# Shaping a minibinder for a Burkholderiales DUF3892 protein

An isoleucine sits in a loop of the DUF3892 domain-containing protein from Burkholderiales, offering a hydrophobic side chain to a binding partner. Beside it lie strands bearing more nonpolar residues, bordered by polar and charged ones.

The target sequence: MDKTTLITRQPFDVQVMANDRDITATTPVASVKYNADGSGTRTLKDGRTVSGSWRFINPQQTQIEVTGPEGSSRWVVIALSDRIYRKANIDTGVEFIHLPRGQ

The starting minibinder, 81 residues long: MDRSDKMSLEQFRKFLEDVIEEIEKLAKEGLLPKDAVKIMLNFIKYFKEGKLSKSVAFLILESFFGEYGLSDYFEEAVKKQ

Predicted complex (target, then binder):
């Protein structure tokens, strides 16, 4: 299964790591859905949605740019499979752990 | 199942010294582009600063070596530990 399909086929529940600590409880993002057309939507814990875009930025498909209302950020893909999508911010080391929304 | 879990922190730090040497050598040989070198060294730095776990740093480095066809060099560094 190609990397675009693994990222776009279903929504993810999100966990966040910063400074080697799980900060999910204090992070406003609850879930995210990425679309094959390069769009995406984050759903916040308060129910609001935030639109943005995503794209691979290298031929090896190991780096992703995400753009939202606040601007752009670059991420390295740490793991990508049918069970997990995990990335780390190139500038901060903060990680987003995407878990496929369950059954 | 993370192979880095079999290394103590001291062993992992020595492993990172070997990996840094390999990155610099491979860059001089033209086998790693400058952007990939910068990113890998950034994540090594983040680990040293306590911003990443040993596991995450290991996986990022493994992934980069694999994507550039350099897994044999990475595996040799792992085997030394």
């Amino acid at each position: 299964m190609d990397k675009t399909t693994l990222i776009t086929r279903q929504p993810f529940d999100v966990q966040v790591m910063a400074n080697d600590r799980d900060i999910t409880a204090t992070t406003p993002v609850a879930s995210v859905k990425y679309n094959a057309d390069g769009s995406g939507t984050r759903t916040l814990k308060d129910g609001r949605t935030v639109s943005g875009s995503w794209r691979f930025i290298n031929p090896q498909q190991t780096q992703i740019e995400v753009t939202g209302p606040e601007g752009s950020s670059r991420w390295v893909v740490i793991a990508l499979s049918d069970r997990i999508y995990r990335k780390a911010n190139i500038d901060t080391g903060v990680e987003f752990i995407h878990l496929p929304r369950g059954q | 199942m993370d192979r880095s879990d079999k290394m103590s922190l001291e062993q992992f730090r020595k492993f990172l010294e070997d990996v840094i040497e390999e990155i610099e050598k491979l860059a001089k040989e033209g086998l790693l582009p400058k952007d990939a070198v910068k990113i890998m060294l950034n994540f090594i730095k983040y680990f040293k600063e306590g911003k990443l776990s040993k596991s995450v740093a290991f996986l990022i480095l493994e992934s980069f070596f694999g994507e550039y066809g350099l897994s044999d060099y990475f595996e040799e560094a792992v085997k030394k530990q």

Every structure and binding effect described here comes from computation, not measurement.

At the start, binder helix 2 lays Ile39, Phe43 and Tyr46 against that isoleucine, target Ile90. Helix 3 meets target Val76 and Ile78 and extends to Gln60 and Thr62, while the loop between these helices reaches target Asp20. Each design is built from, and compared with, the best so far, called the working design.

## 1. What do Phe43Asn and Glu67Gln do together?

They are predicted to diminish binding greatly. In the starting binder, Phe43 rests on target Val76, Ala88 and Ile90, and Glu67 lies against target Gln60 and Thr62. The variant cannot be placed reliably. A small amide probably suits the nonpolar patch poorly, but the two changes are not tested separately.

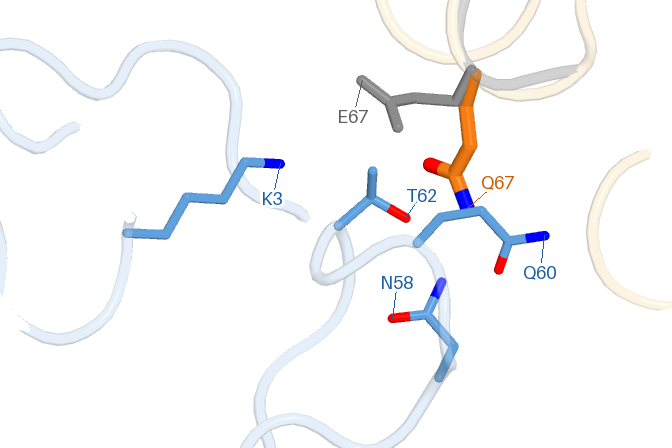
Glu67Gln is overlaid on the earlier pose, with the old side chain gray, the new one orange, and target Asn58, Gln60 and Thr62 blue. These views use one predicted model apiece and draw its polar contacts as dashes; a bond that most other predictions lack is treated as absent in the text.

## 2. How does Phe43Met fare alone?

It scores below the working design. Methionine keeps the contact with target Ile90 but misses Val76 and Ala88. Nearby, binder Tyr46 loses its hold on target Ile90 and Gly93. A flexible chain seems to fill this patch, and support its neighbor, less well than a flat ring. Phe43 stays.

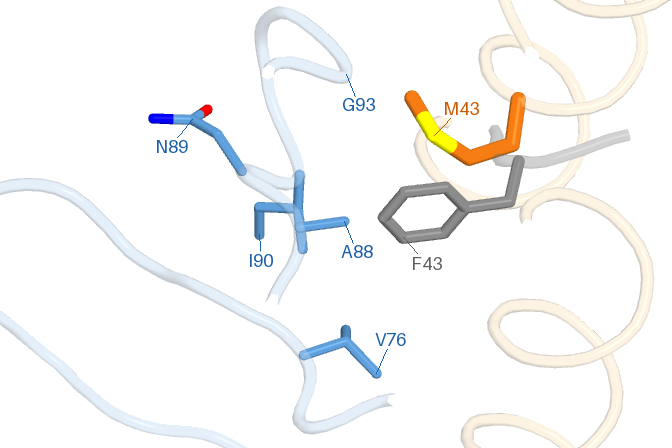
Phe43Met is shown with target Val76, Ala88 and Ile90.

## 3. What follows from Tyr46Phe?

This design is expected to be a much stronger binder. Tyrosine hydrogen-bonds to the backbone of target Ile90 and Asp91. Phenylalanine gives up those bonds but lies along the whole stretch from Ile90 to Gly93, suggesting that the ring settles better without its hydroxyl. Binder Glu67 also gains hydrogen bonds to target Asn58 and Thr62. Tyr46Phe enters the working design.

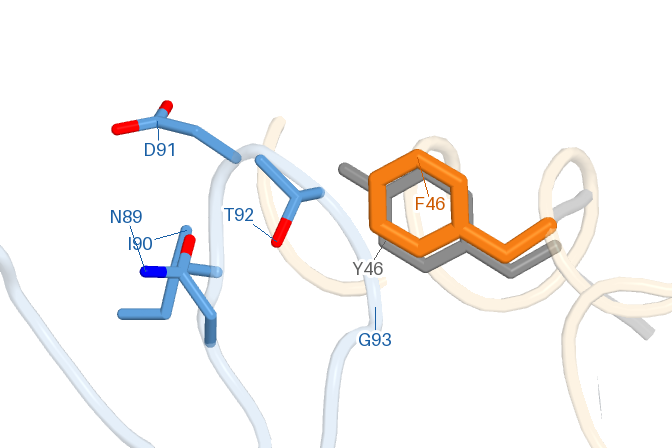
Tyr46Phe appears beside target Ile90, Asp91, Thr92 and Gly93.

## 4. What is the effect of Asp35Glu with Lys51Ser?

The predicted effect is strongly negative, and neither change is kept. On helix 2, the longer Glu35 forms a salt bridge with target Arg74, where aspartate has no steady partner. In the binder loop, Ser51 grazes target Asn19 and Asp20 but lacks lysine's faint reach to Thr92 and Gly93. Binder Val56 also leaves target Glu95. These modest losses do not readily explain so large a drop.

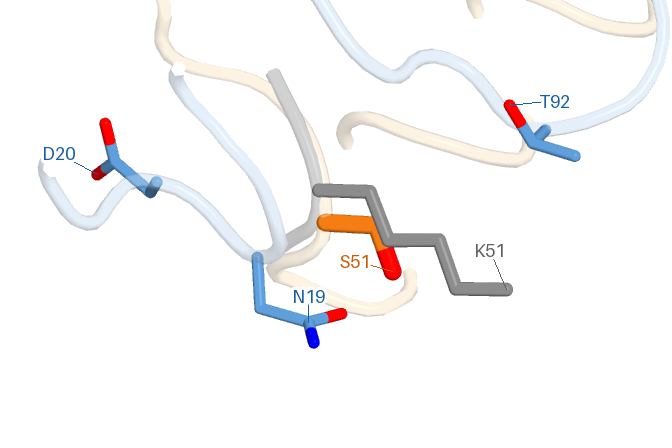
Lys51Ser is drawn with target Asn19, Asp20 and Thr92.

## 5. What happens with Asp35Tyr, Val56Trp, Ile60Phe and Glu67Tyr?

The variant is predicted to bind far more weakly. It adopts a different pose, in which the changed helix 3 residues leave their partners, including target Val76 and Ile78. Trp56 now meets target Val29, Arg42, Leu44 and Val50, Phe60 and Tyr67 lie along Ala25 to Pro28, and Tyr35 finds Arg21. The original interface may lack room for so many large rings.

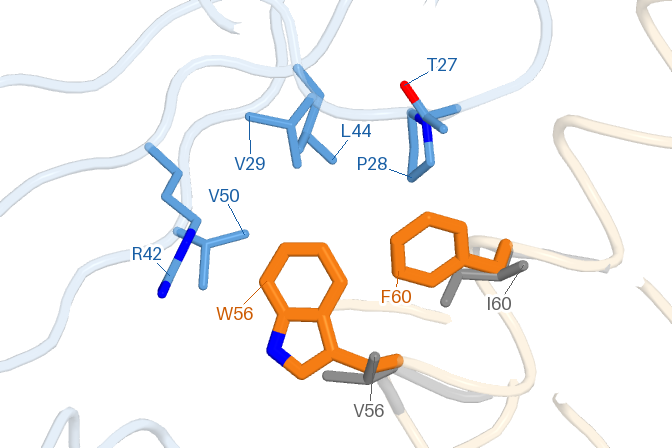
Val56Trp and Ile60Phe are shown near target Thr27, Pro28, Val29 and Leu44, with the old binder laid onto the new pose.

## 6. How does the binder respond to Ile39Trp?

It scores far below the working design. Binder Ile39 normally nestles against target Ile90, and with tryptophan no dependable pose emerges. The likely reason is that the bulky indole cannot fit where a compact aliphatic side chain does.

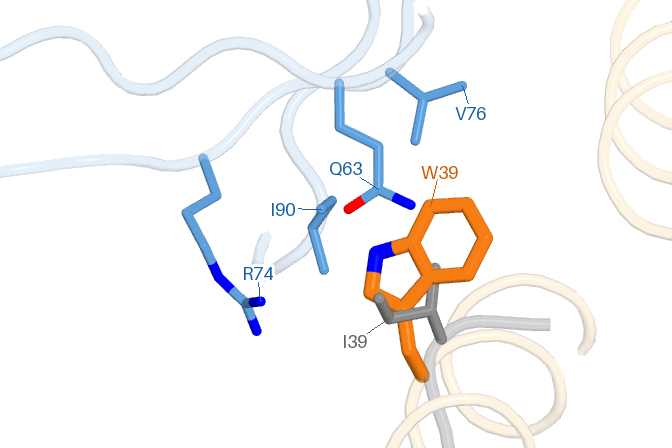
Ile39Trp is superimposed on the earlier pose beside target Gln63, Arg74, Val76 and Ile90.

## 7. What about Ile39Thr with Ser53Tyr?

The pair is predicted to diminish binding sharply. Threonine puts a hydroxyl where binder Ile39 meets target Ile90, and tyrosine adds bulk at a loop position that only brushes target Asp20. The resulting pose is uncertain, and either change could be responsible.

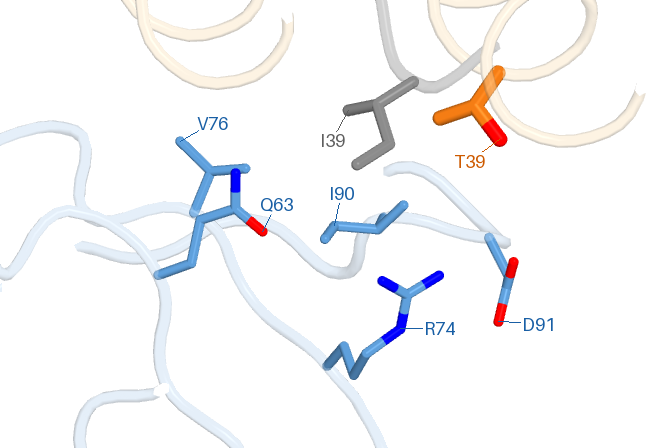
Ile39Thr is seen with target Val76, Ile90 and Asp91.

## 8. What comes of Phe46Arg, Lys51His, Val56His and Ile60Leu?

This combination is expected to be a much weaker binder. It replaces the ring lying on target Ile90 to Gly93 with a charged chain, and alters the helix 3 residues facing target Glu95, Val76 and Ile78. Without a trustworthy pose, the cause cannot be assigned. The working design still carries only Tyr46Phe.

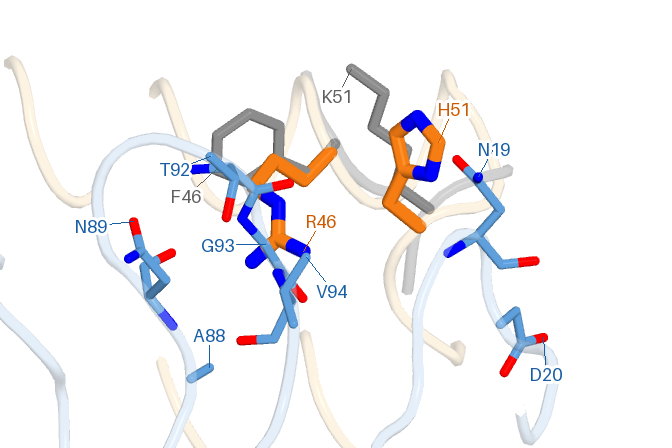
Phe46Arg and Lys51His are overlaid on the earlier pose near target Asn19, Asp20, Thr92 and Gly93.

## 9. Where do Leu52Ile and Ser63Val lead?

They are predicted to boost binding, and both are carried forward. In the binder loop, Ile52 touches target Gly93 as leucine does. On helix 3, Val63 sits against target Thr62, which serine scarcely reaches, plausibly because valine offers more surface to the threonine methyl group. Binder Lys51 gains a backbone hydrogen bond with target Asn19, while binder Val56 loses target Glu95. Neither change can be credited alone.

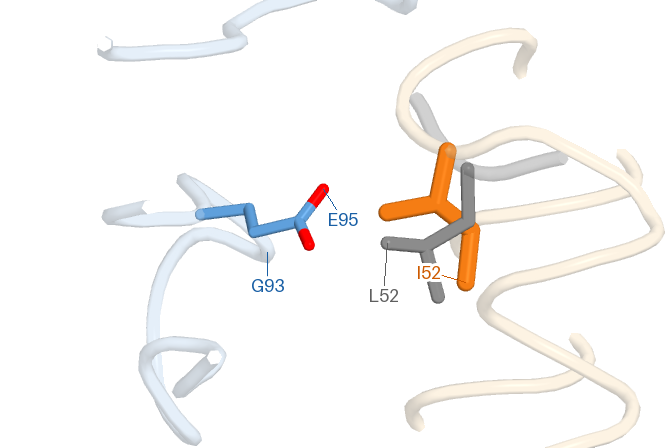
Leu52Ile is pictured with target Gly93 and Glu95.

## 10. How do Lys51Arg, Val56Ala, Val63Phe and Glu67Asn play out?

Their predicted effect is heavily negative. Arg51 bonds to the backbone of target Thr92 instead of pairing with Asn19 and Asp20, and Ala56 hardly reaches target Ile78. Asn67 trades glutamate's hydrogen bonds to target Asn58 and Thr62 for a bond to Lys3. Phe63 does spread across target Lys3, Thr62, Val77 and Ile78, but the added contact apparently cannot offset the losses.

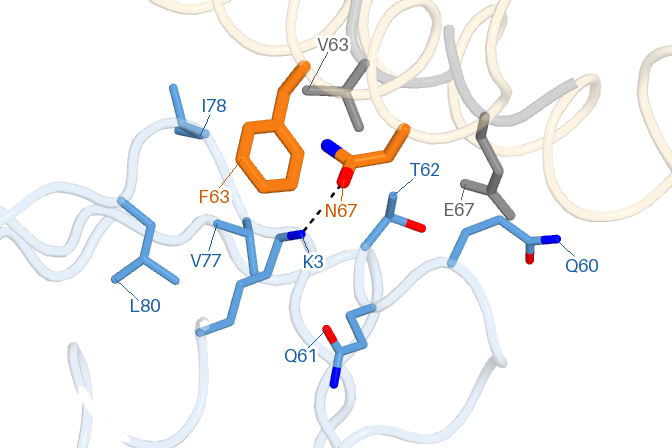
Val63Phe and Glu67Asn appear among target Lys3, Thr62, Val77 and Ile78.

## 11. What does Ile52Asn do?

It scores about level with the working design, which keeps Ile52. Asparagine stays against target Gly93 and adds a hydrogen bond to its backbone. That bond may only repay the cost of taking water away from the amide.

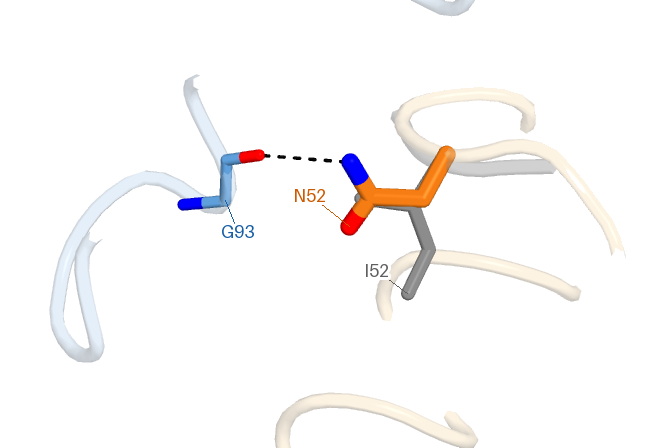
Ile52Asn is shown next to target Gly93.

## 12. What results from Ile39Trp, Phe43Met, Ser53Asn and Ile60Tyr?

This design is predicted to bind much more weakly. Binder Ile39, Phe43 and Ile60 ordinarily cover target Ile90, Ala88, Val76 and Ile78, and the variant finds no convincing pose. Ile39Trp and Phe43Met are each unfavorable alone in earlier designs, so they probably contribute here.

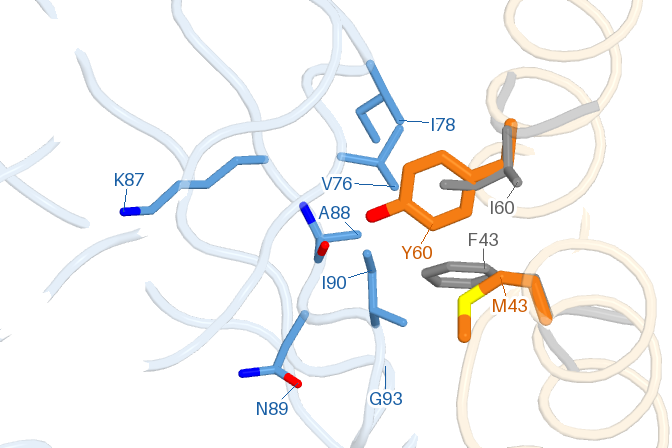
Ile60Tyr and Phe43Met are laid onto the earlier pose by target Val76, Ile78, Ala88 and Ile90.

## 13. How do Asp2Asn, Phe46Leu, Phe64Leu and Ala77Val compare?

The set scores below the working design and is dropped. Leu46 keeps target Asp91 and Thr92 but loses Ile90 and Gly93, while Leu64 still meets target Val76. Binder positions 2 and 77 make no lasting target contact. Elsewhere, binder Lys51 loses its backbone bonds to target Asn19 and Asp20, and Val56 shifts from target Ile78 to Glu95. These indirect effects may matter as much as the smaller side chains.

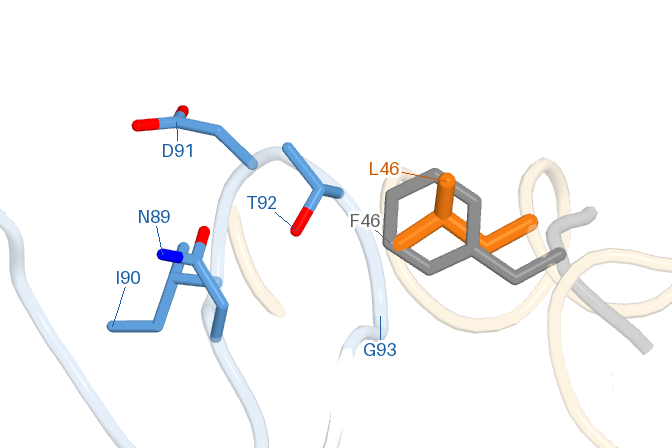
Phe46Leu is drawn beside target Ile90, Asp91, Thr92 and Gly93.

## 14. What do Ala27Glu, Asp35Glu, Phe46Leu and Ile60Ala do together?

The variant is predicted to bind more tightly and becomes the working design. Glu35 forms a salt bridge with target Arg74, while Glu27 on helix 1 has no steady target partner. Leu46 retains only target Thr92, and Ala60 draws back from target Val76 and Ile78. Meanwhile binder Asn42 gains a hydrogen bond to the backbone of target Asp91, Val63 reaches target Val76, and Phe64 reaches target Gln63.

Smaller side chains may let the helices settle closer. Asp35Glu and Phe46Leu each occur in a lower-scoring design too, so the credit belongs to the combination.

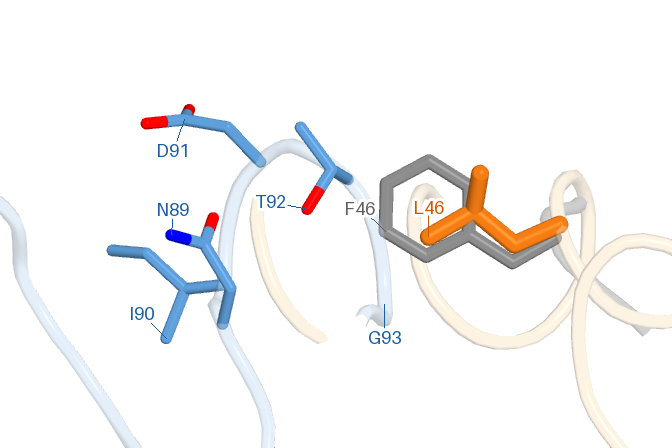
Phe46Leu is viewed against target Asn89 through Gly93.

## 15. What happens with Ile39Tyr, Ile52Val, Leu59Lys and Glu67Arg?

They are predicted to diminish binding substantially. Tyr39, Val52 and Lys59 keep their respective target partners, Ile90, Gly93 and Ile78, although lysine brings a charge to a nonpolar spot. Arg67 still bonds to target Gln63 but loses glutamate's hydrogen bonds to Asn58, Gln60 and Thr62. A long hydrogen-bond donor is probably a poor substitute for a carboxylate acceptor there. Binder Phe43 also loses target Ala88, and Lys51 loses target Asn19.

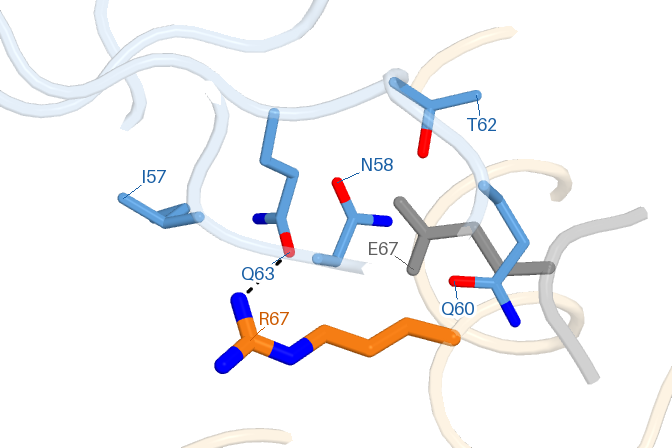
Glu67Arg appears with target Asn58, Gln60, Thr62 and Gln63.

## 16. How does Asn42Phe fare with Val56Ser?

The design is expected to be a far weaker binder. Phe42 leans on target Ile90, Asp91 and Thr92 but cannot make asparagine's hydrogen bonds to that loop's backbone. Ser56 makes the opposite trade, leaving target Ile78 to bond with Arg86 and Glu95. Binder Lys51 also loses its bond to target Asn19. Either switch of polarity could be the costly one.

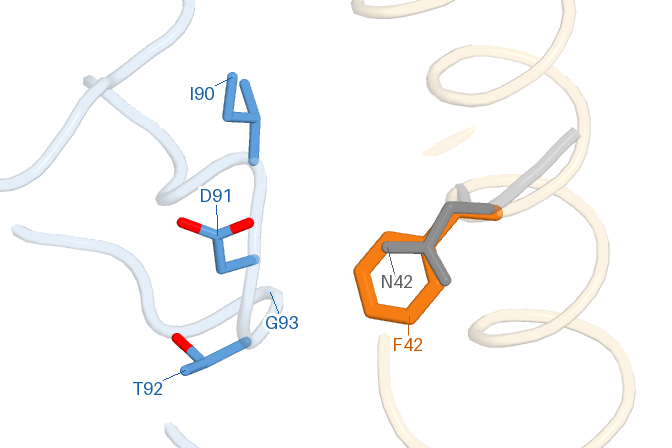
Asn42Phe is shown alongside target Ile90, Asp91 and Thr92.

## 17. What is the effect of Leu59Met with Val63Lys?

The predicted effect is large and negative. Met59 stays on target Ile78, as leucine does. Lys63 keeps target Val76 but exchanges Thr62 for Ile78, and binder Glu67 no longer rests against Thr62. A charge on this nonpolar surface is a plausible cause, though methionine may share the blame.

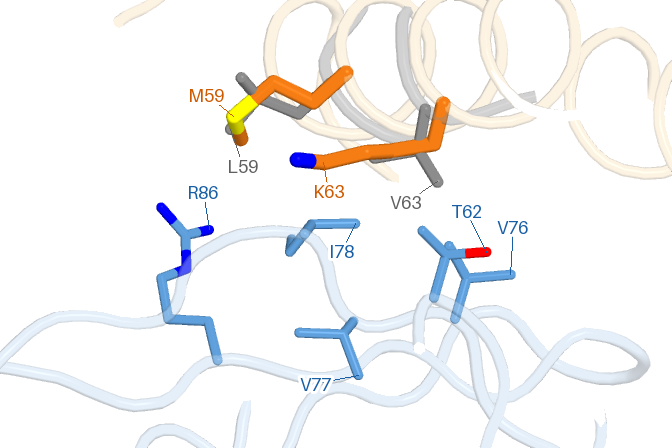
Val63Lys and Leu59Met are pictured with target Thr62, Val76 and Ile78.

## 18. What follows from Asn42Phe, Leu46Gln, Lys51Met and Ala60Ser?

This variant is predicted to bind more weakly and is set aside. Phe42 again replaces hydrogen bonds to target Ile90 and Asp91 with surface contact, while Gln46 bonds to the backbone of target Thr92. Met51 pairs with target Asp20 but no longer Asn19, and Ser60 only skims the strands. Both designs containing Asn42Phe fall behind, which casts suspicion on it without isolating it.

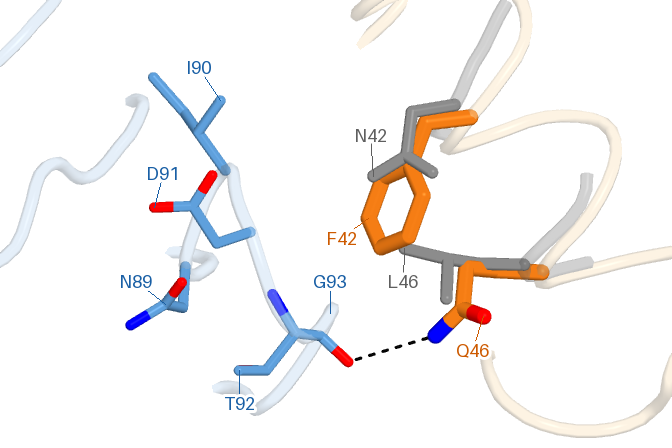
Asn42Phe and Leu46Gln are drawn near target Ile90, Asp91 and Thr92.

## What this target wants from a binder

Design 14 is the best overall and scores far above the start. It carries Ala27Glu, Asp35Glu, Tyr46Leu, Leu52Ile, Ile60Ala and Ser63Val, and its interface is modelled with confidence.

Its sequence: MDRSDKMSLEQFRKFLEDVIEEIEKLEKEGLLPKEAVKIMLNFIKLFKEGKISKSVAFLALEVFFGEYGLSDYFEEAVKKQ

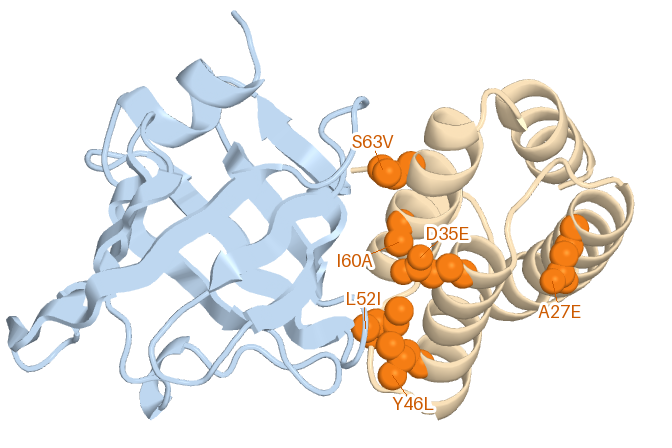
The final complex shows the target in pale blue and the binder in pale orange, with side chains that differ from the start as orange spheres.

The predictions favor a closely fitted hydrophobic center. Binder position 43 prefers phenylalanine over target Val76, Ala88 and Ile90, and position 39 a compact aliphatic residue beside Ile90. On helix 3, nonpolar Val56 and Leu59 cover target Ile78, while Val63 and Phe64 cover target Val76. Position 46 favors phenylalanine over tyrosine, with leucine serving in the combination that includes a small Ala60.

Around that center, they favor specific polar partners: Glu67 among target Asn58, Gln60, Thr62 and Gln63, Asn42 on the backbone of target Ile90 and Asp91, and the Lys51 backbone paired with target Asn19 and Asp20. Glu35 can reach target Arg74, though that salt bridge does not guarantee a gain. Position 52 tolerates a polar side chain.

The predictions argue against crowding the interface with large aromatics, placing polar or charged groups on the hydrophobic patch, and giving up the surrounding hydrogen bonds for extra surface contact.